# Minibinder variants against a Corynebacterium ArsR/SmtB family regulator

The target is a metalloregulator ArsR/SmtB family transcription factor from Corynebacterium.

Target sequence: MSHSHSAPLTLSEALDLADTWHPVFKLLGDRTRLRLLVALHHGGPSKRTVQELADVTETRVVTASAALNLMADAGIVQAERQGREMRYSLVDPQVHQVLHHIGALHEH

Starting binder sequence: NKKKSYLGFVDEMSLSELKDSFDFFKYFAREAAERLEELERNGAPEEEIESARTFLRFTIAMTKFFEEKVKEKIEEEAQQ

Folding the sequences together gives this model.
Amino acid sequence: MSHSHSAPLTLSEALDLADTWHPVFKLLGDRTRLRLLVALHHGGPSKRTVQELADVTETRVVTASAALNLMADAGIVQAERQGREMRYSLVDPQVHQVLHHIGALHEH
Amino acid sequence: NKKKSYLGFVDEMSLSELKDSFDFFKYFAREAAERLEELERNGAPEEEIESARTFLRFTIAMTKFFEEKVKEKIEEEAQQ
């Protein structure tokens, strides 16, 4: 069968790209993580607590905390202590651009 | 010390690599759209349909992101 679905790539090149992008799909393709990131993007420069993010995404606090810590370890978000609270903000400018395009589709 | 940028490696990609990534995500977005249509046609559970819709939105966003990166890279090389 032909692989001519308008992709100019050879099979070998496509497999290499799959290997390159697989970790990104695995991390950013998760429903809970995307919802948390959209919430951070919507809030603009505001730094949000785990509780605030959990509330707006209807996610359990434990689940939201684990997801935010994972994304902080990856460098997508930044955790800052402000008093007794941890506050999160989106810091990867490329992920920010991707989320902008998600927001544009959502506005349909 | 600045945290490692998760997608920062994109800034190091050549024009050829950016075009390949654009084509890759465009193809994958097309496949994701076909899967969503199949799930809707077959009356799949709402949770499965919503998951597929979210994934489609993500792949389209990546496609647009790389489209812009390709345009930016072309302009940069034209200025040299």

All structures and binding outcomes here are computed predictions, and none has been checked by experiment.

## The binder's N-terminal loop and helices

The first variant carries Y6F, which removes a hydroxyl from the binder's N-terminal loop. The starting design has no reliable placement on the target, so Y6 has no assignable partners. Predicted binding is weaker. The variant's placement is also uncertain, leaving no contacts to explain the decline.

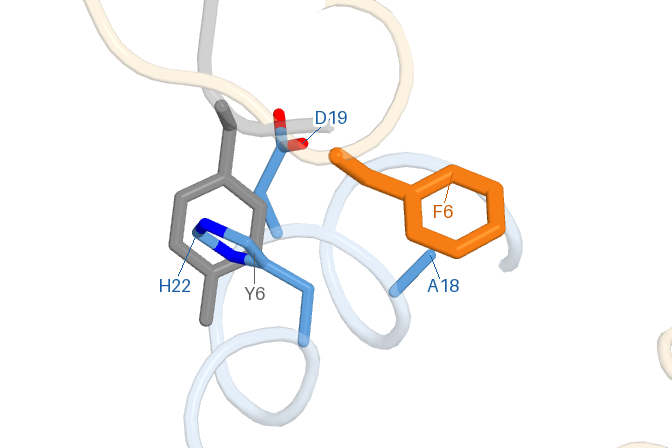
Y6F near target A18, D19 and H22, with the old binder overlaid on the new pose; the old side chain is gray, the new one orange and target residues blue. The close-ups each come from a single predicted structure, whose polar contacts are dashed; the text follows the consensus of the predictions, so the two can differ.

F65L exchanges an aromatic ring in binder helix 3, also without known partners, for a smaller branched side chain. The replacement is predicted to be damaging. The binder still has no dependable position, and the starting design remains the running best.

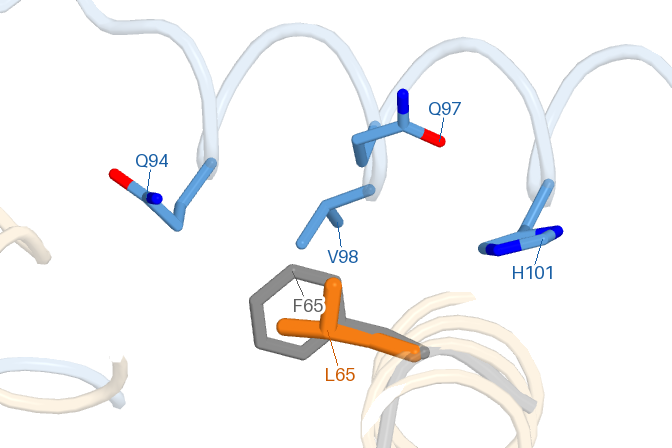
F65L with target Q94, Q97, V98 and H101.

Back in the loop, K4E reverses the charge of a lysine whose contacts are undefined. Computed binding goes down. With neither design convincingly docked, the loss cannot be traced to any particular charge on the target.

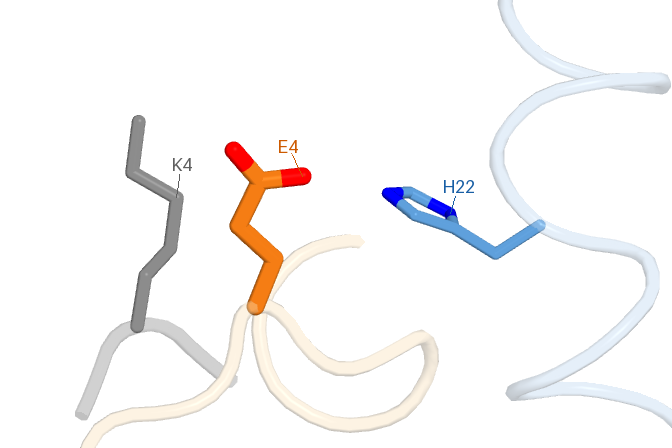
K4E near target H22, with the old binder overlaid on the new pose.

The next variant combines S5P and L7E in the loop, F28A in helix 2 and F65L in helix 3, all at positions without established contacts. It is expected to be a weaker binder. It stiffens the loop and trims or removes hydrophobic side chains, but its pose is unresolved and no single replacement can be blamed.

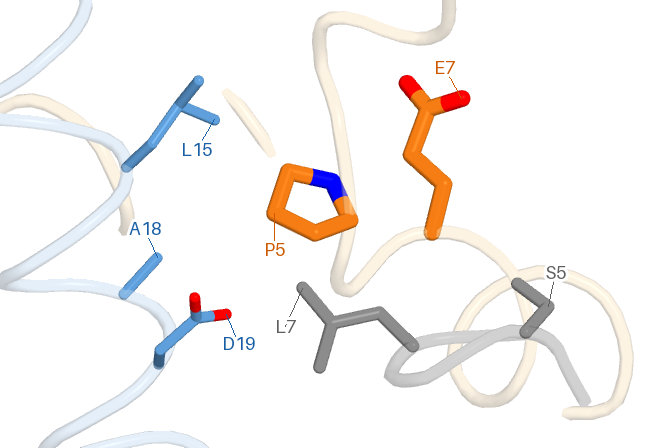
L7E and S5P near target L15, A18 and D19, with the old binder overlaid on the new pose.

Y6W enlarges the loop's aromatic residue while F65G strips a side chain from helix 3; neither old residue has a defined partner. Together they are predicted to be damaging. Glycine tends to destabilize helices, although that is only a possible cause in a complex this uncertain.

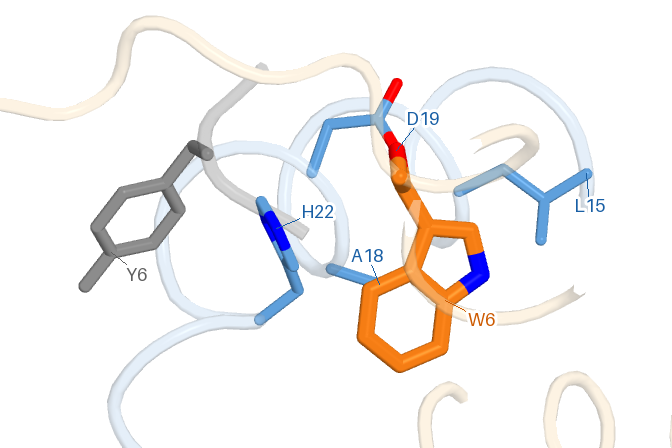
Y6W near target L15, A18, D19 and H22, with the old binder overlaid on the new pose.

Y27F and F28M in helix 2 come with F65M and E68Q in helix 3, again with no trustworthy contacts beforehand. Predicted binding is weaker than for the starting design. No clear binding mode emerges to help separate their effects.

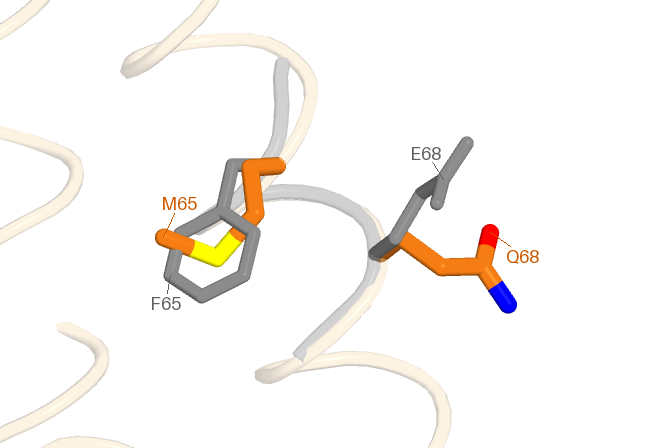
F65M and E68Q, with the old binder overlaid on the new pose and no target residue close enough to draw.

Y6V puts a short, branched side chain in place of the loop tyrosine, whose partners remain unknown. Computed binding goes down, and the placement stays doubtful. Phenylalanine and valine have each fared worse than tyrosine here, for no visible structural reason.

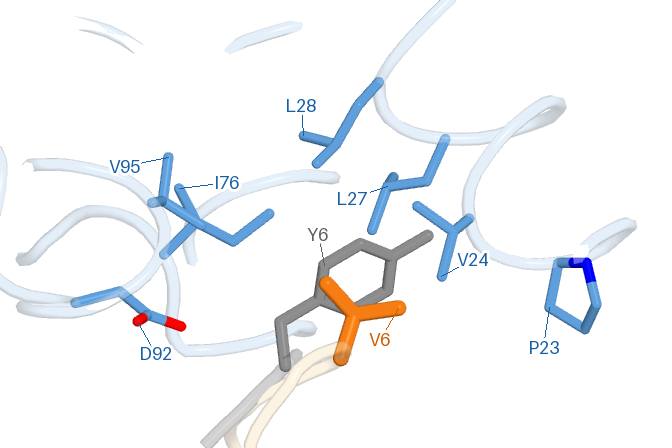
Y6V with target P23, V24, L27, L28, I76, D92 and V95.

## Binder helix 2 and the loop

F25M replaces a rigid ring in binder helix 2, so far without identifiable contacts, with a flexible hydrophobic chain. Predicted binding is much stronger, and this variant becomes the running best. The binder now takes a well-defined position, with its M25 resting against target W21 and F25. Methionine may mold itself around those two aromatic rings in a way that phenylalanine cannot.

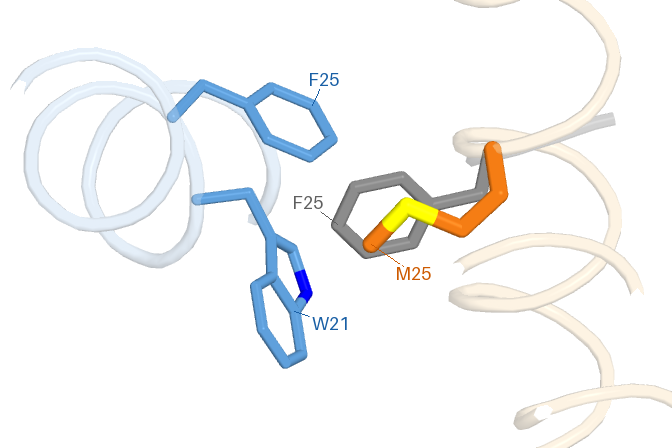
F25M with target W21 and F25.

On that background come S5H and K19Q. Binder S5 hydrogen-bonds to target D92, while K19 in helix 2 makes no lasting contact. The pair is predicted to be advantageous and is carried forward. Binder H5 gives up the hydrogen bond and lies against target V91, D92 and P93, and Q19 grazes target S4, H5 and S6. The histidine ring's broader surface could account for the gain, but neither replacement is tested alone.

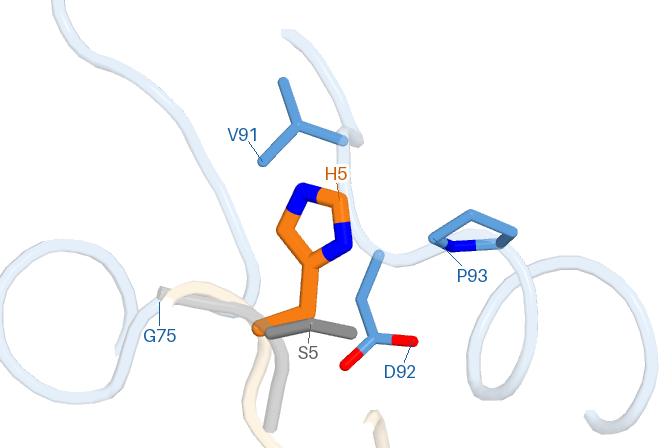
S5H with target G75, V91, D92 and P93.

Q19I, F28A and R30E in helix 2 are combined with E46K in helix 3. Beforehand, binder Q19 brushes target S4, H5 and S6, F28 leans on target F25, and R30 and E46 have no persistent partners. Computed binding goes up, so all four join the running best. Binder A28 still touches target F25, whereas I19, E30 and K46 make no stable contact.

The surrounding packing also shifts. Binder F24 now reaches target F25, binder T59 and M62 lose it, and binder L7 loses target W21. The smaller alanine may let the helices settle differently around target F25, though the credit belongs to the set as a whole.

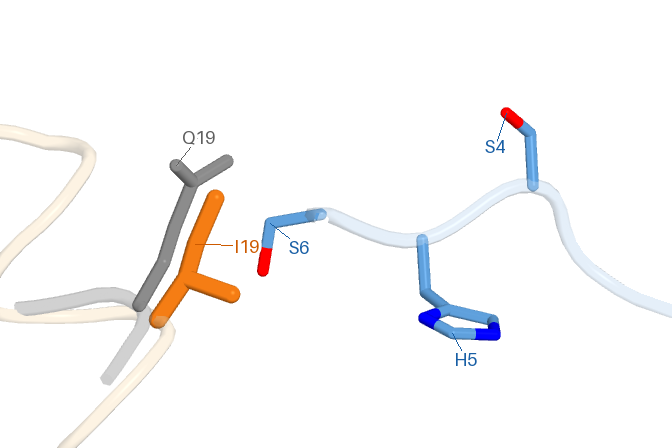
Q19I with target S4, H5 and S6.

## Binder helix 3 against target F25, G29 and Q94 to V98

The following variant carries V10I, F55V, F65L and K69F. Binder V10 in helix 1 lightly touches target W21. In helix 3, F55 covers target F25 and G29, F65 sits against target Q94, Q97 and V98, and K69 hydrogen-bonds to both glutamines. This variant is expected to be a much weaker binder, and the running best stays as it is. The binder loses its defined placement. Shrinking two contacting rings and removing a hydrogen-bond donor are all plausible causes, but they cannot be disentangled.

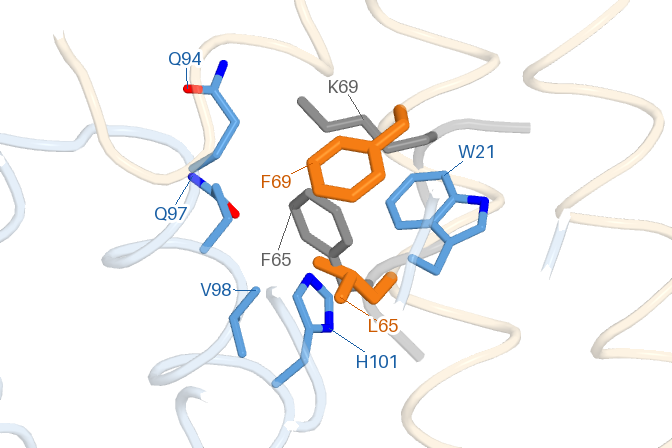
F65L and K69F with target W21, Q94, Q97, V98 and H101.

F55Q changes only the binder ring that lies over target F25 and G29. Computed binding goes down sharply, and the pose becomes unreliable. Glycine leaves an exposed stretch of backbone that a flat, nonpolar ring can cover, and a flexible polar amide is probably a poor substitute.

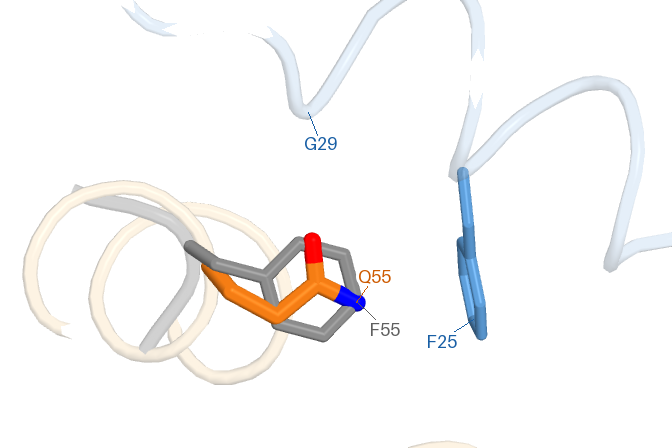
F55Q with target F25 and G29, the variant overlaid on the earlier design's pose.

## Around target L17, W21 and R31

S21W in binder helix 2 is paired with E50Y in helix 3. The serine makes glancing contact with target L17 and W21, and the glutamate with target R31. The pair is predicted to be severely damaging, with no credible placement left. Tryptophan may crowd a tight spot, or tyrosine may forfeit a useful negative charge near the arginine; either or both could matter.

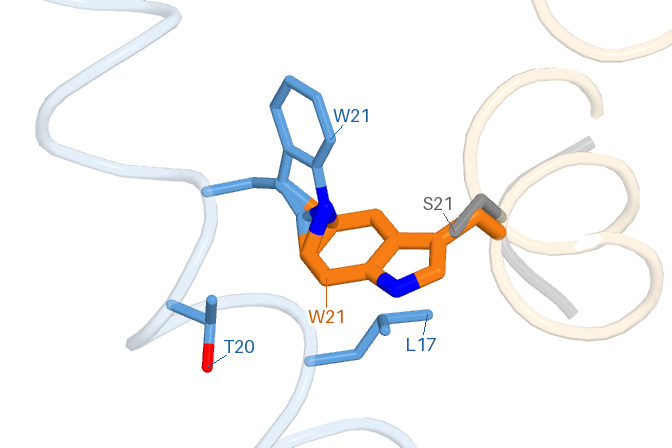
S21W with target L17, T20 and W21.

F24I alters a helix 2 residue of the binder that nestles among target L17, A18, W21 and F25. Predicted binding is far weaker, so phenylalanine stays. I24 touches target L9 and L17 but loses A18 and both aromatic partners. Hydrophobicity alone seems insufficient here, with the site apparently needing the ring's reach and flat shape.

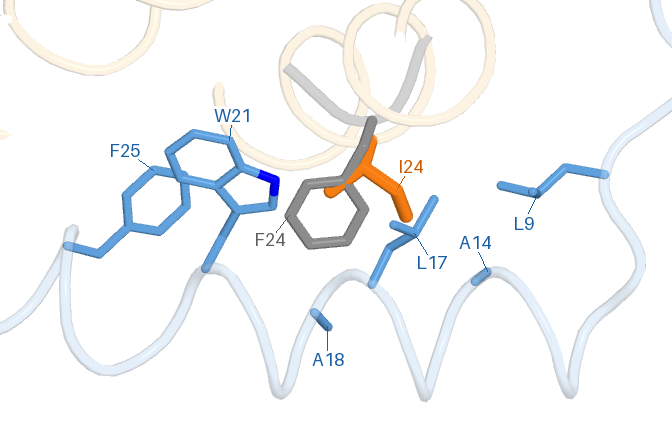
F24I with target L9, A14, L17, A18, W21 and F25.

In binder helix 3, T54A shortens a threonine that contacts target R31 and L34. The replacement is predicted to be advantageous and enters the running best. A54 keeps R31 and loses L34, while binder E50, one turn away, now presses against R31. Alanine favors a helix more than threonine does, and its smaller size may let the arginine settle closer to the glutamate.

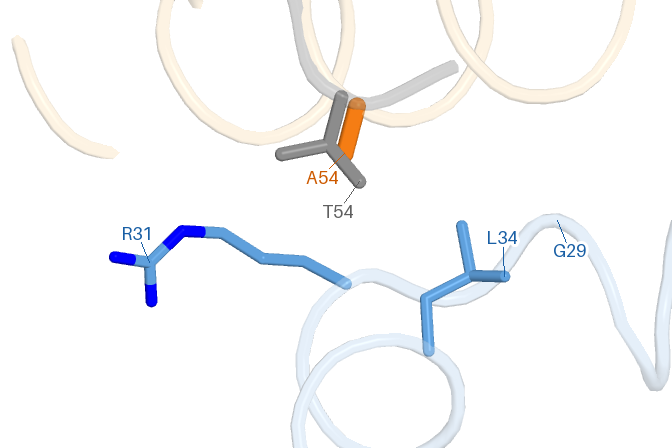
T54A with target G29, R31 and L34.

E50R reverses the charge of that binder glutamate, which both lies against target R31 and forms a salt bridge with it. Computed binding goes down steeply, and the complex is no longer well defined. An attraction has probably become a repulsion between two arginines. A need for negative charge would also fit the earlier variant containing E50Y.

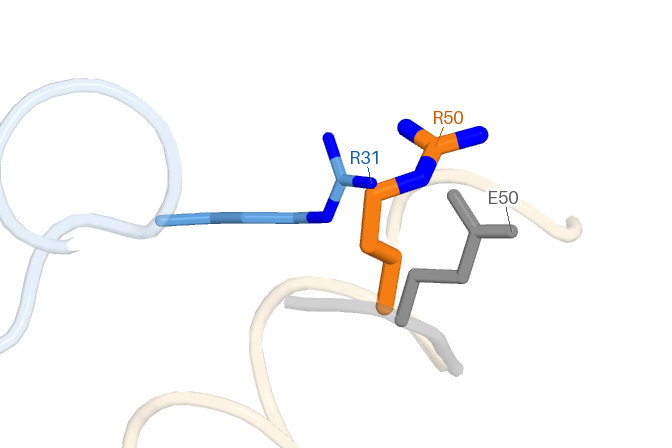
E50R with target R31, the variant overlaid on the earlier design's pose.

## The binder's loops and helix 3

M13Q makes a binder loop residue polar, replacing a methionine that only skims target W21. The variant is expected to be a far weaker binder, and its position on the target is uncertain. So light a contact does not explain so large a loss. Methionine may help hold the binder's own fold together, but that is conjecture.

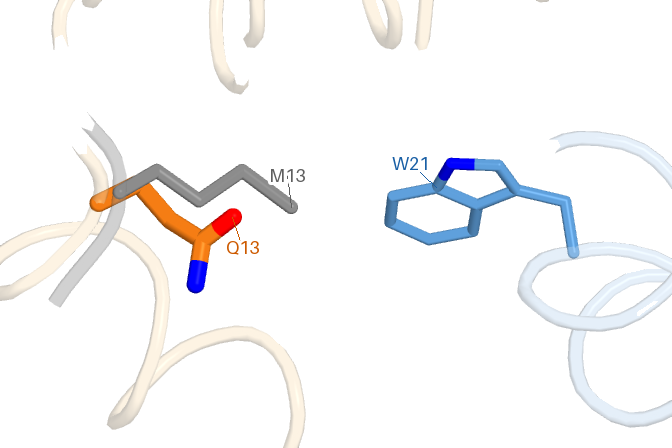
M13Q with target W21, the variant overlaid on the earlier design's pose.

F55Y adds a hydroxyl to the binder ring covering target F25 and G29. It is predicted to be highly damaging, and no dependable pose remains. Keeping the aromatic ring is therefore not enough. Taken with F55Q, this suggests a snug, nonpolar site that accommodates neither an amide nor an added hydroxyl.

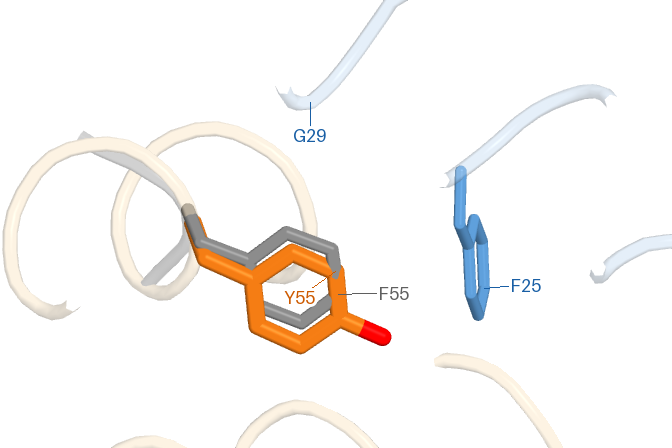
F55Y with target F25 and G29, the variant overlaid on the earlier design's pose.

L7T in the N-terminal loop is combined with S51R in helix 3. Binder L7 fits against target V24, Q94 and V95, and its backbone hydrogen-bonds to target D92; binder S51 just reaches target R31. Predicted binding is much weaker, and the binder again lacks a settled position. Threonine may fill the leucine's niche poorly, and arginine brings positive charge close to R31, but their contributions are not separated.

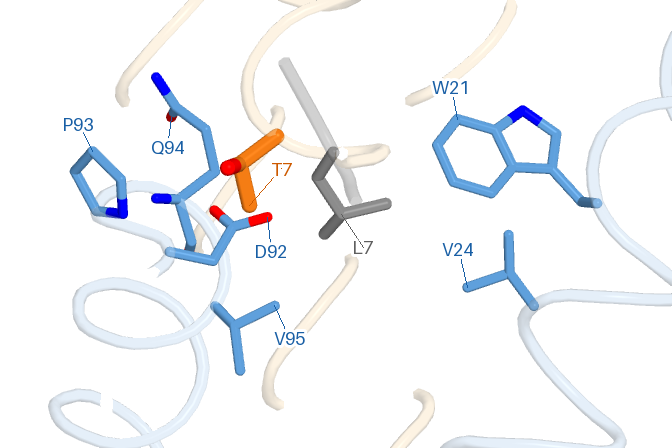
L7T with target W21, V24, D92, P93, Q94 and V95, the variant overlaid on the earlier design's pose.

## The interface as a whole

The best design overall is the running best established by T54A. It differs from the start by S5H, K19I, F25M, F28A, R30E, E46K and T54A. Its modelled interface is well defined, and its predicted binding is much stronger than that of the starting design.

Final binder sequence: NKKKHYLGFVDEMSLSELIDSFDFMKYAAEEAAERLEELERNGAPKEEIESARAFLRFTIAMTKFFEEKVKEKIEEEAQQ

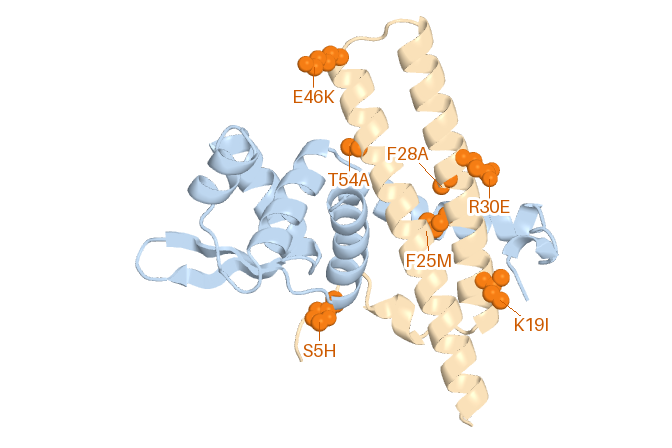
The final complex, with the target pale blue, the binder pale orange and side chains that differ from the start as orange spheres.

The predictions favor closely fitted nonpolar side chains around target W21 and F25. Single replacements support methionine at binder position 25 and phenylalanine at 24 and 55, the latter also covering target G29. Binder F58 and M62 extend this hydrophobic surface toward target V98, though neither is varied.

At target R31, the predictions favor an acidic partner at binder position 50 and a small alanine at 54. On the binder's N-terminal loop, Y6 rests against target V24, L27, L28, A74 and I76, L7 lies beside it, and both make backbone hydrogen bonds to target D92. Binder F65 and K69 meet target Q94 and Q97 through packing and hydrogen bonds, respectively. These loop and helix residues appear worth keeping, but the evidence comes from combined replacements or from designs without a reliable pose.

The predictions argue against polar groups at binder position 55, isoleucine at 24, glutamine at 13 and positive charge at 50 facing target R31. Bulky replacements at 21 and 51 are also suspect, although each appears only alongside another change.